Mutating a minibinder against an archaeal Smc protein

The target is from the archaeal chromosome partition protein Smc: MDLYYLDELAARIKVNRDKIARLRQELADLDARMRDKAIDQEFARLIGYQQEDEDAESMRARINSEIDALEEALKNDMEEFINGLASSELIIPIDPRPVIGDEHSTTNGGRGKIIYKYRDSAIFTNFVGMFSVIFNNCTVKDIIFTPDSVVVNAKDEREARYRFVNSIREMQRMLVKKANAIALIAEQQVKR

The starting design is an 83-residue minibinder: MSEKKPVDVKAEIYRDEDTGKYTLLIEQTFYENGKPFAEYYLVNADVDSEEEAKRKGLEKLKEIEEKLGDKYELRLKLVVRRD

Predicted complex (target, then binder):
């Protein structure tokens, strides 16, 4: 699995997640209209008028069907992405010359932000974004992965480097654990 | 004179206290004017034993040496980390 294909999967996952969010908002808007229409129908019943509501049920069914199809495609793409990452060597290219954050000096005995910018970060930027999607968290140990950098709260570069390395190890273990869970579920489905 | 630029390649092995498994991390560091200018972290998933982790580490170091040894002076190290 090459990193360019994984980047394509990440982009497709993002698009489909955005589509699902829009469709869920459309469903919520439809439900709000049906609530208002139910009030109007009760009034119309009291005064003898007939109202149409067939289109709303058809619209709900269509929206839900589209959501279901996108969620299945998303599940398949997520599983392929997780398996691809777990079976690949994770490569994190950084500029080893940190940027010291403005909030604190790392030389004053206190902890501060130490920032490592990614080199050639386009592929890794998508990967980090997907990490938060996969695990619902972009923080691993005491560091934060952002789209263009790793932010470490540490007293000096030596501590920051150890925390960064530890976070990479944890991230790989989390990916492997997730891939193993996917494989176990697939085995159960074959058994029926 | 064959004066190749140095590259440090370190295979680090860590034991996870919670699972008892071992993690192999490969770190490659390239230099320009004596200062590091690019670092690459390659992580392999947990393995069941220290011997397996060492074996994979040595295999990876050899693989990197075969790929880069013509162009760079490789300084190879394998380390088992304790605490």
């Amino acid at each position: 699995m090459d990193l360019y294909y994984l980047d394509e999967l990440a982009a497709r996952i993002k698009v489909n997640r955005d589509k699902i969010a829009r469709l869920r908002q459309e469903l919520a808007d439809l439900d709000a209209r049906m609530r208002d229409k139910a009030i109007d129908q009760e009034f119309a019943r009291l005064i003898g008028y007939q109202q149409e509501d067939e289109d709303a049920e058809s619209m709900r069914a269509r929206i839900n069907s589209e959501i279901d199809a996108l969620e299945e495609a998303l599940k398949n793409d997520m599983e392929e992405f997780i398996n691809g990452l777990a079976s690949s060597e994770l490569i994190i290219p950084i500029d080893p010359r940190p940027v010291i954050g403005d909030e604190h000096s790392t030389t004053n005995g206190g902890r501060g932000k130490i920032i490592y910018k990614y080199r050639d970060s386009a592929i890794f930027t998508n990967f980090v974004g997907m990490f938060s999607v996969i695990f619902n968290n972009c923080t691993v140990k005491d560091i934060i992965f952002t789209p263009d950098s790793v932010v470490v709260n540490a007293k000096d570069e030596r501590e920051a480097r150890y925390r960064f390395v530890n976070s990479i190890r944890e991230m790989q273990r989390m990916l492997v654990k997730k891939a193993n869970a996917i494989a176990l579920i697939a085995e159960q489905q074959v058994k029926r | 004179m064959s004066e190749k630029k140095p590259v440090d390649v370190k295979a680090e092995i860590y034991r996870d206290e919670d699972t008892g498994k071992y993690t192999l991390l490969i770190e490659q560091t390239f230099y320009e004017n004596g200062k590091p200018f690019a670092e690459y972290y390659l992580v392999n998933a947990d393995v069941d034993s220290e011997e397996e982790a060492k074996r994979k580490g040595l295999e990876k170091l050899k693989e990197i040496e075969e790929k880069l040894g013509d162009k760079y002076e490789l300084r190879l190290k394998l380390v088992v980390r304790r605490d």

The site combines a target strand, L90 to I94, its flanking loops, and a helix face running from R161 to A183. The binder's third strand pairs with that target strand, while its first two reach the helix. Every target residue named here is numbered 86 or above, and every binder residue lower. All structures and effects on binding are computed, reflecting how a model judges the interface, and none is measured.

Problem: In step 1, would Y41F/D46A make the binder hold the target any differently from the starting design?

Solution: Yes, much more strongly, the prediction says. On the third strand, F41 gives up the tyrosine's hydrogen bond to target R161 but keeps its backbone pairing with I92 and its place among I94, F164, V165 and I168, a greasy patch that plausibly suits a ring without a hydroxyl. Loop residue D46 had no steady contact, whereas A46 meets V176. The pose also shifts, bringing binder D18 and T19 against K177. Neither mutation can take sole credit, and both carry forward.

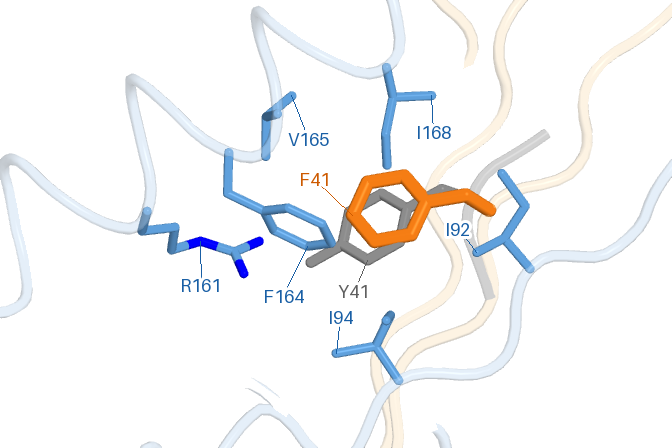
Y41F beside target I92, I94, R161, F164, V165 and I168, with the old side chain gray, the new one orange and target residues blue. These views use one predicted model apiece and draw its polar contacts as dashes; the text goes by what most predictions agree on, which may be fewer bonds.

Problem: Is binding lower or higher after V43N/A45Q than in the best design so far?

Solution: Much lower, as modelled. Third-strand V43 pairs its backbone with target L90 and leans on Q172. N43 loses that pairing and only grazes the target, while Q45 touches S87 as alanine did. Asparagine is polar and a poorer strand former, which may explain the loss, though it is not tested alone.

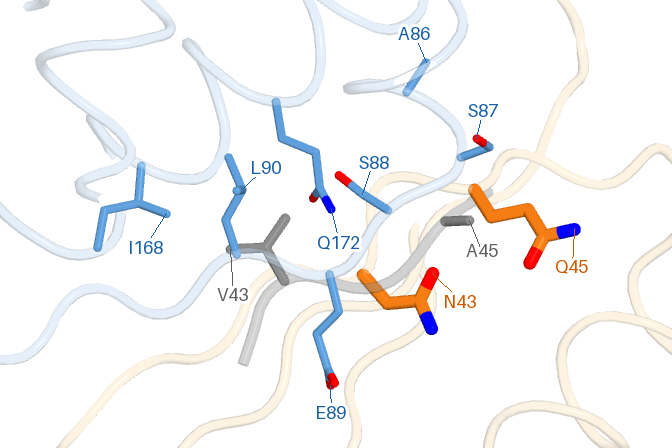
V43N/A45Q near target S87, E89, L90 and Q172.

Problem: Is L42I a neutral change for binding?

Solution: No, it is predicted to be beneficial. L42 only brushes target L90 and I91, whereas I42 settles against E89 and I91. Isoleucine branches close to the backbone and favors strands, so it probably suits this paired stretch. I42 joins the best design so far.

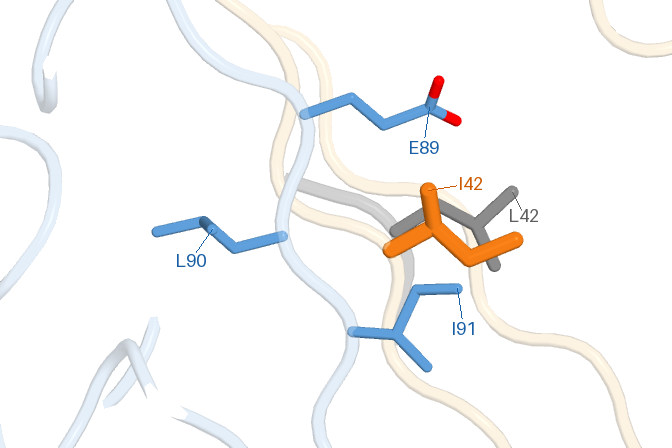
L42I with target E89, L90 and I91.

Problem: Would F37Y/A38L/V43I, all on the third strand, change how the binder holds the target?

Solution: Yes, the computed hold is far weaker. Y37 loses the backbone hydrogen bond that F37 makes to target R119. L38 still rests on R119, and I43 keeps its L90 pairing while adding I168. The lost bond is one possible cause, but the mutations cannot be separated, and all are dropped.

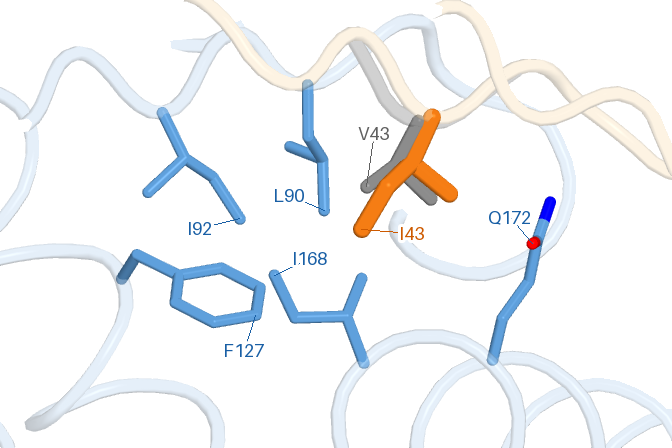
V43I among target L90, I92, I168 and Q172.

Problem: Does binding go down or up with F37L alone?

Solution: Down, in the prediction. Like tyrosine, leucine loses the backbone bond to target R119 and merely skims the loop around P96. Since that bond does not use the side chain, phenylalanine may act indirectly, by positioning this end of the strand.

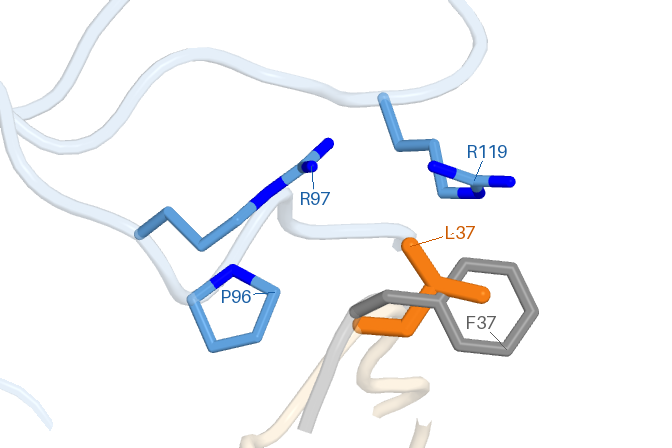
F37L near target P96, R97 and R119.

Problem: Is A45G/A46Y/V47L, in the loop after the third strand, neutral for binding?

Solution: No, it is modelled as a gain. A46 reaches only target V176, while Y46 spreads across V176, A179 and N180. G45 gives up the contact with S87, and position 47 has no steady contact before or after. Binder N44 gains a hydrogen bond to E89 while losing one to Q172. A broad ring covering the helix is an appealing explanation, though unproven, and all three mutations are kept.

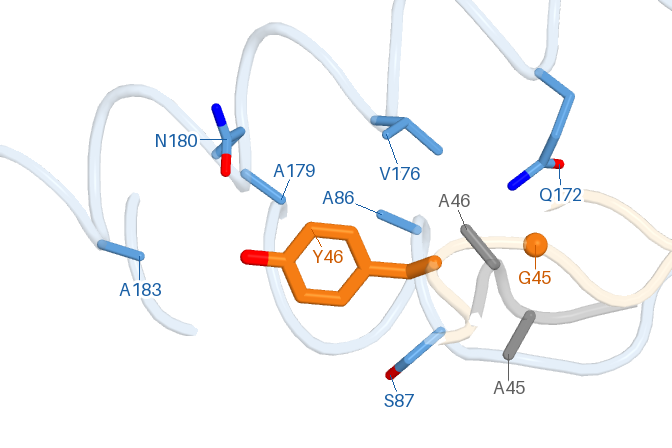
A46Y and A45G with target S87, V176, A179 and N180.

Problem: Would L25M/F41L/V43A bind any differently from the best design so far?

Solution: Yes, much more weakly by prediction. L41 and A43 keep their backbone pairing, but L41 no longer reaches target F164 or V165, and A43 loses its side-chain contacts with L90 and Q172. Second-strand M25 adds I168 to its R169 contact. The smaller side chains probably leave the hydrophobic patch underfilled.

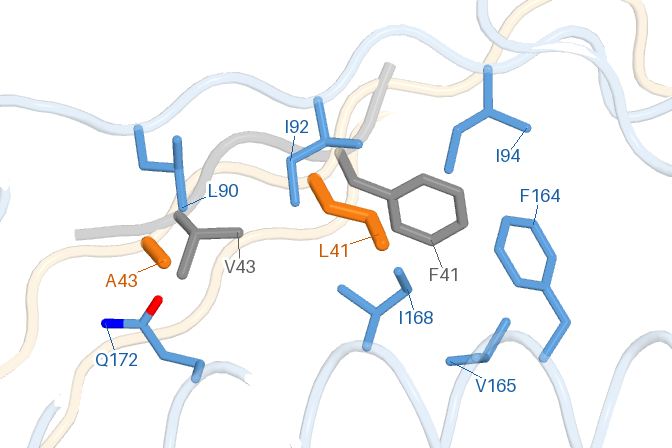
F41L/V43A against target L90, I92, F164, V165, I168 and Q172.

Problem: Is binding lower or higher after E39Y?

Solution: Far lower, as computed. Third-strand E39 pairs its backbone with target I94, touches P96 and forms a salt bridge with R161. Y39 abandons these for P93 and R119, and binder Y40 now pairs with I92. This suggests that the strand slips out of its original alignment.

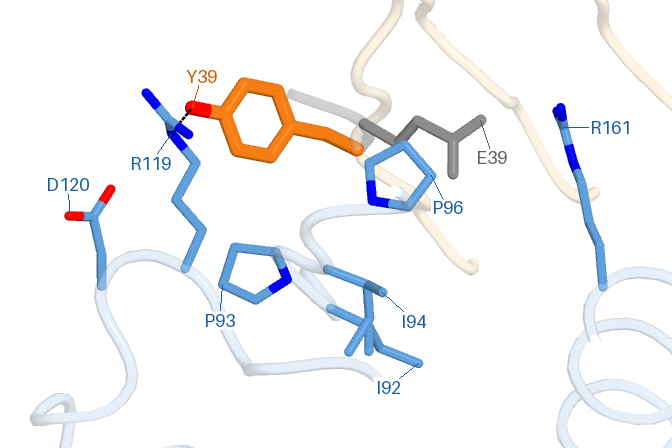
E39Y with target P93, I94, P96, R119 and R161.

Problem: Is T23I, on the second strand, a neutral change?

Solution: No, it is expected to be detrimental. T23 hardly meets target Q172, while I23 presses against Q172, R173 and V176. Elsewhere, binder N44 loses E89 and Y46 loses N180. The added bulk may disturb those contacts, so touching more of the target at one position need not help overall.

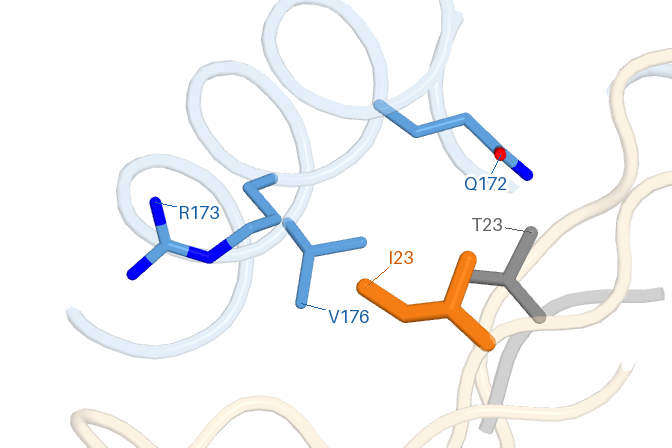
T23I beside target Q172, R173 and V176.

Problem: Would E12D/E39S/I42L alter the binder's grip on the target?

Solution: Yes, the modelled grip is much weaker. D12, on the first strand, loses the salt bridge to target R169. S39 keeps its I94 pairing but loses P96 and the R161 salt bridge. L42 undoes the gain of step 3 and lets go of I91. This step alone cannot apportion the damage.

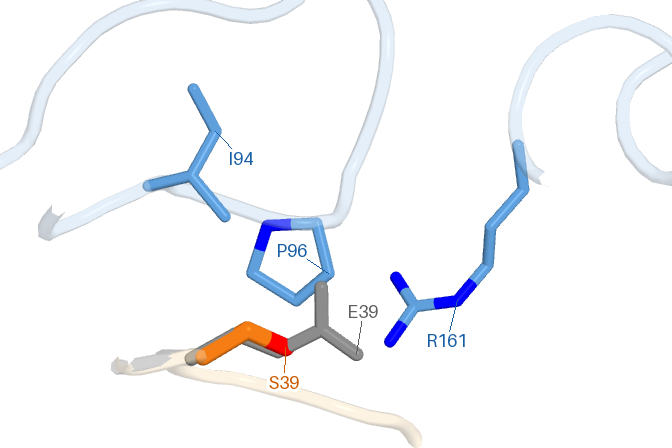
E39S near target I94, P96 and R161.

Problem: Does E39W/F41V/R81A lower or raise binding?

Solution: It lowers predicted binding. W39 keeps the I94 pairing and lies against target P96, R161 and F164, but cannot form a salt bridge. V41 retains only its backbone link to I92. Loop residue A81 removes a positive charge near R169. That relief and the tryptophan's contacts apparently fail to offset the missing glutamate and phenylalanine.

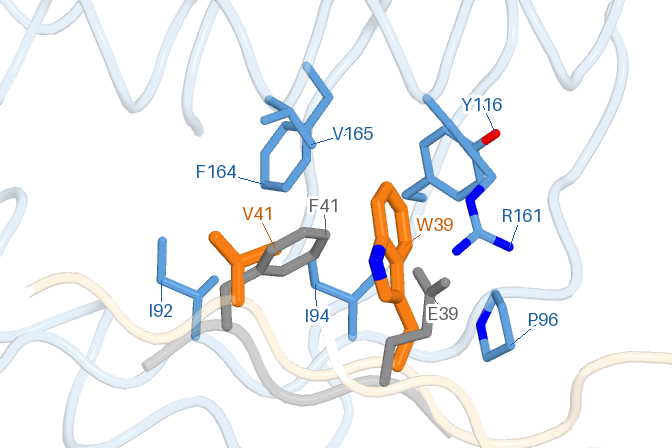
E39W/F41V with target I92, I94, P96, R161 and F164.

Problem: Is D18I/F37K neutral as far as binding goes?

Solution: No, the model finds it harmful. Loop residue D18 forms a salt bridge with target R173, whereas I18 just grazes K177. K37 loses the backbone bond to R119, as tyrosine and leucine did, and puts a positive charge near arginines. Either mutation could be responsible.

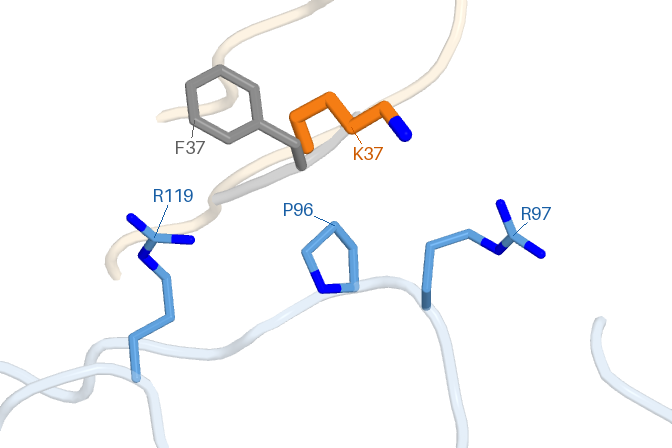
F37K near target P96, R97 and R119.

Problem: Would V43F bind the target any differently?

Solution: Yes, it is predicted to bind more weakly. F43 keeps valine's contacts with target L90 and Q172 and reaches on to I92, F127, I168 and M171. However, binder E27 loses its R161 salt bridge and N44 its E89 hydrogen bond. The ring may fit only by unsettling its neighbors. With asparagine, isoleucine and alanine also appearing in weaker variants, valine looks well matched here.

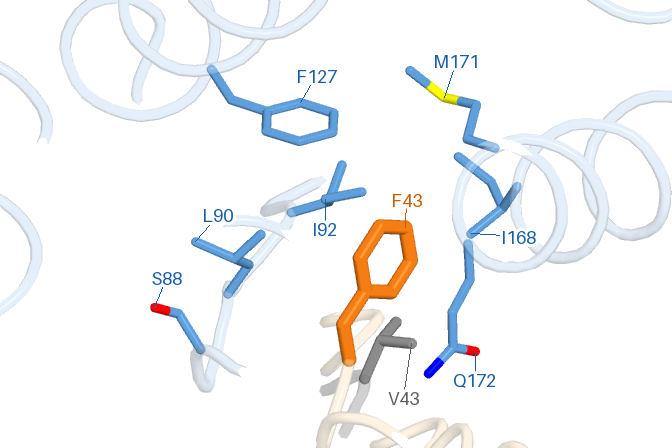
V43F among target L90, I92, F127, I168, M171 and Q172.

Problem: Is binding lower or higher after D16Y/A38Y/Y46I?

Solution: Much lower, the model predicts. First-strand Y16 trades the salt bridge to target R173 for a hydrogen bond to the backbone of R169. Y38 meets R161 instead of R119, and I46 leaves V176, A179 and N180 for A86. The pose shifts, with Y40 replacing E39 as the partner of I94. As in step 8, altered strand pairing accompanies a large loss.

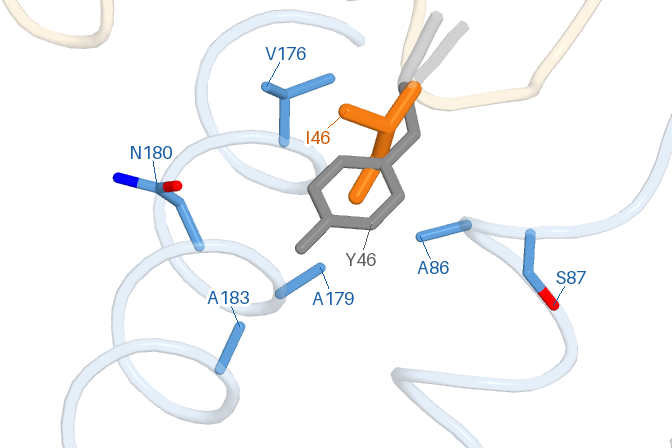
Y46I with target A86, V176, A179 and N180.

Problem: Is E12W/K21I a neutral change?

Solution: No, its computed effect is detrimental. W12 loses the salt bridge to target R169 and finds no steady replacement. Second-strand I21 keeps the lysine's contact with V176 and adds N180, while binder T19 loses V176. These contacts do not reveal which mutation is costly.

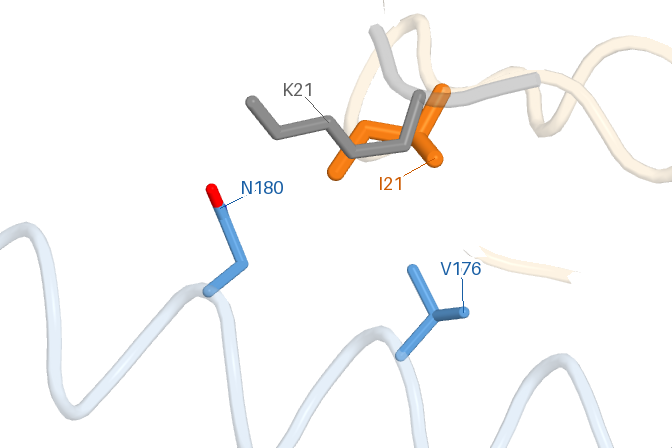
K21I beside target V176 and N180.

Problem: Would Y14L make any difference to binding?

Solution: Yes, binding is expected to be far weaker. First-strand Y14 lies against target R169, which L14 scarcely reaches, and binder N44 also loses E89. An aromatic face can interact favorably with arginine's flat, charged tip, which may be what leucine fails to supply.

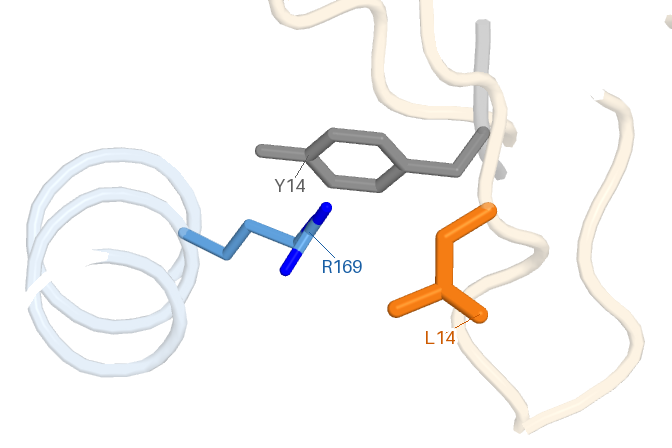
Y14L next to target R169.

Problem: Does binding fall or rise with E12L/A38V/R81W?

Solution: It falls sharply in the prediction. Beforehand, E12 and R81 sit near target R169, and A38 rests on R119. The variant cannot be placed reliably on the target, so there are no trustworthy new contacts to explain the result.

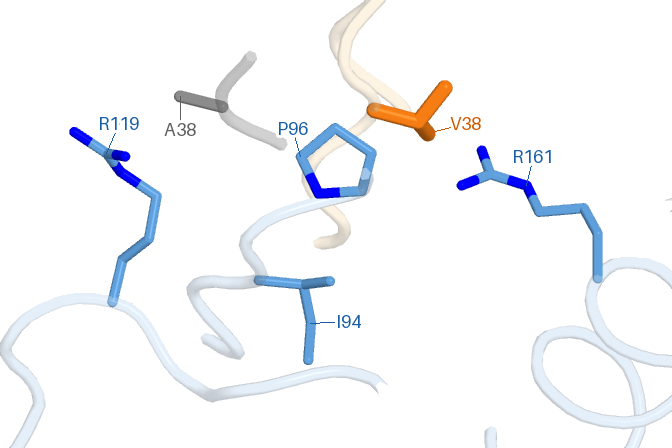
A38V, laid onto the earlier design's pose, near target I94, P96, R119 and R161.

Problem: Is E12D alone neutral for binding?

Solution: Yes, it is essentially neutral as modelled, and E12 stays. The shorter aspartate loses the salt bridge to target R169 at no evident cost. That bridge seems dispensable, which points toward E39S and I42L as the trouble in step 10.

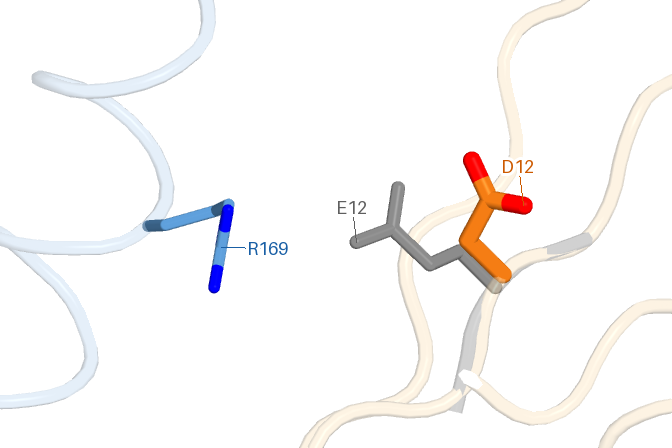
E12D next to target R169.

The best design overall comes from step 6, carries Y41F/L42I/A45G/D46Y/V47L, and is predicted, with a confidently modelled interface, to bind far better than the start: MSEKKPVDVKAEIYRDEDTGKYTLLIEQTFYENGKPFAEYFIVNGYLDSEEEAKRKGLEKLKEIEEKLGDKYELRLKLVVRRD

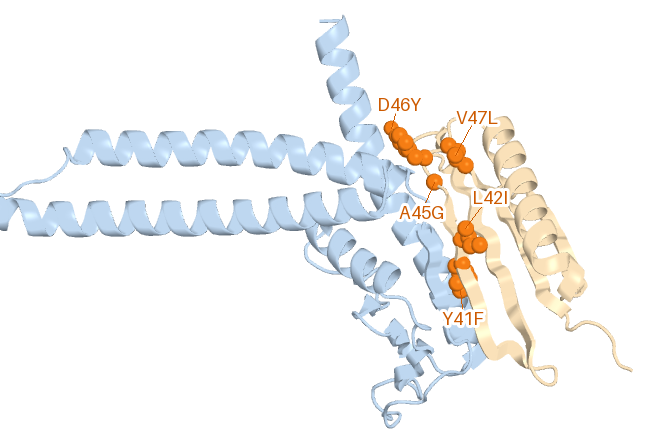
The final complex, with the target pale blue, the binder pale orange and side chains that differ from the start as orange spheres.

For this target, the predictions favor a binder strand that pairs V43, F41 and E39 with target L90, I92 and I94. They prefer phenylalanine at 41 for the hydrophobic patch around F164 and I168, compact valine at 43, isoleucine at 42 against I91, and glutamate at 39 facing R161. Phenylalanine at 37 seems to support the backbone bond to R119.

Along the target helix, they favor aromatic Y14 against R169. Y46 over V176 to N180 and the acidic D16 and D18 near R173 also look useful, although those positions only ever change alongside others. The salt bridge from E12 matters little. The changes to avoid are those that shift the strand pairing, shrink the side chain at 41, remove the ring at 14, or add bulk at 23 or 43 at the expense of contacts elsewhere.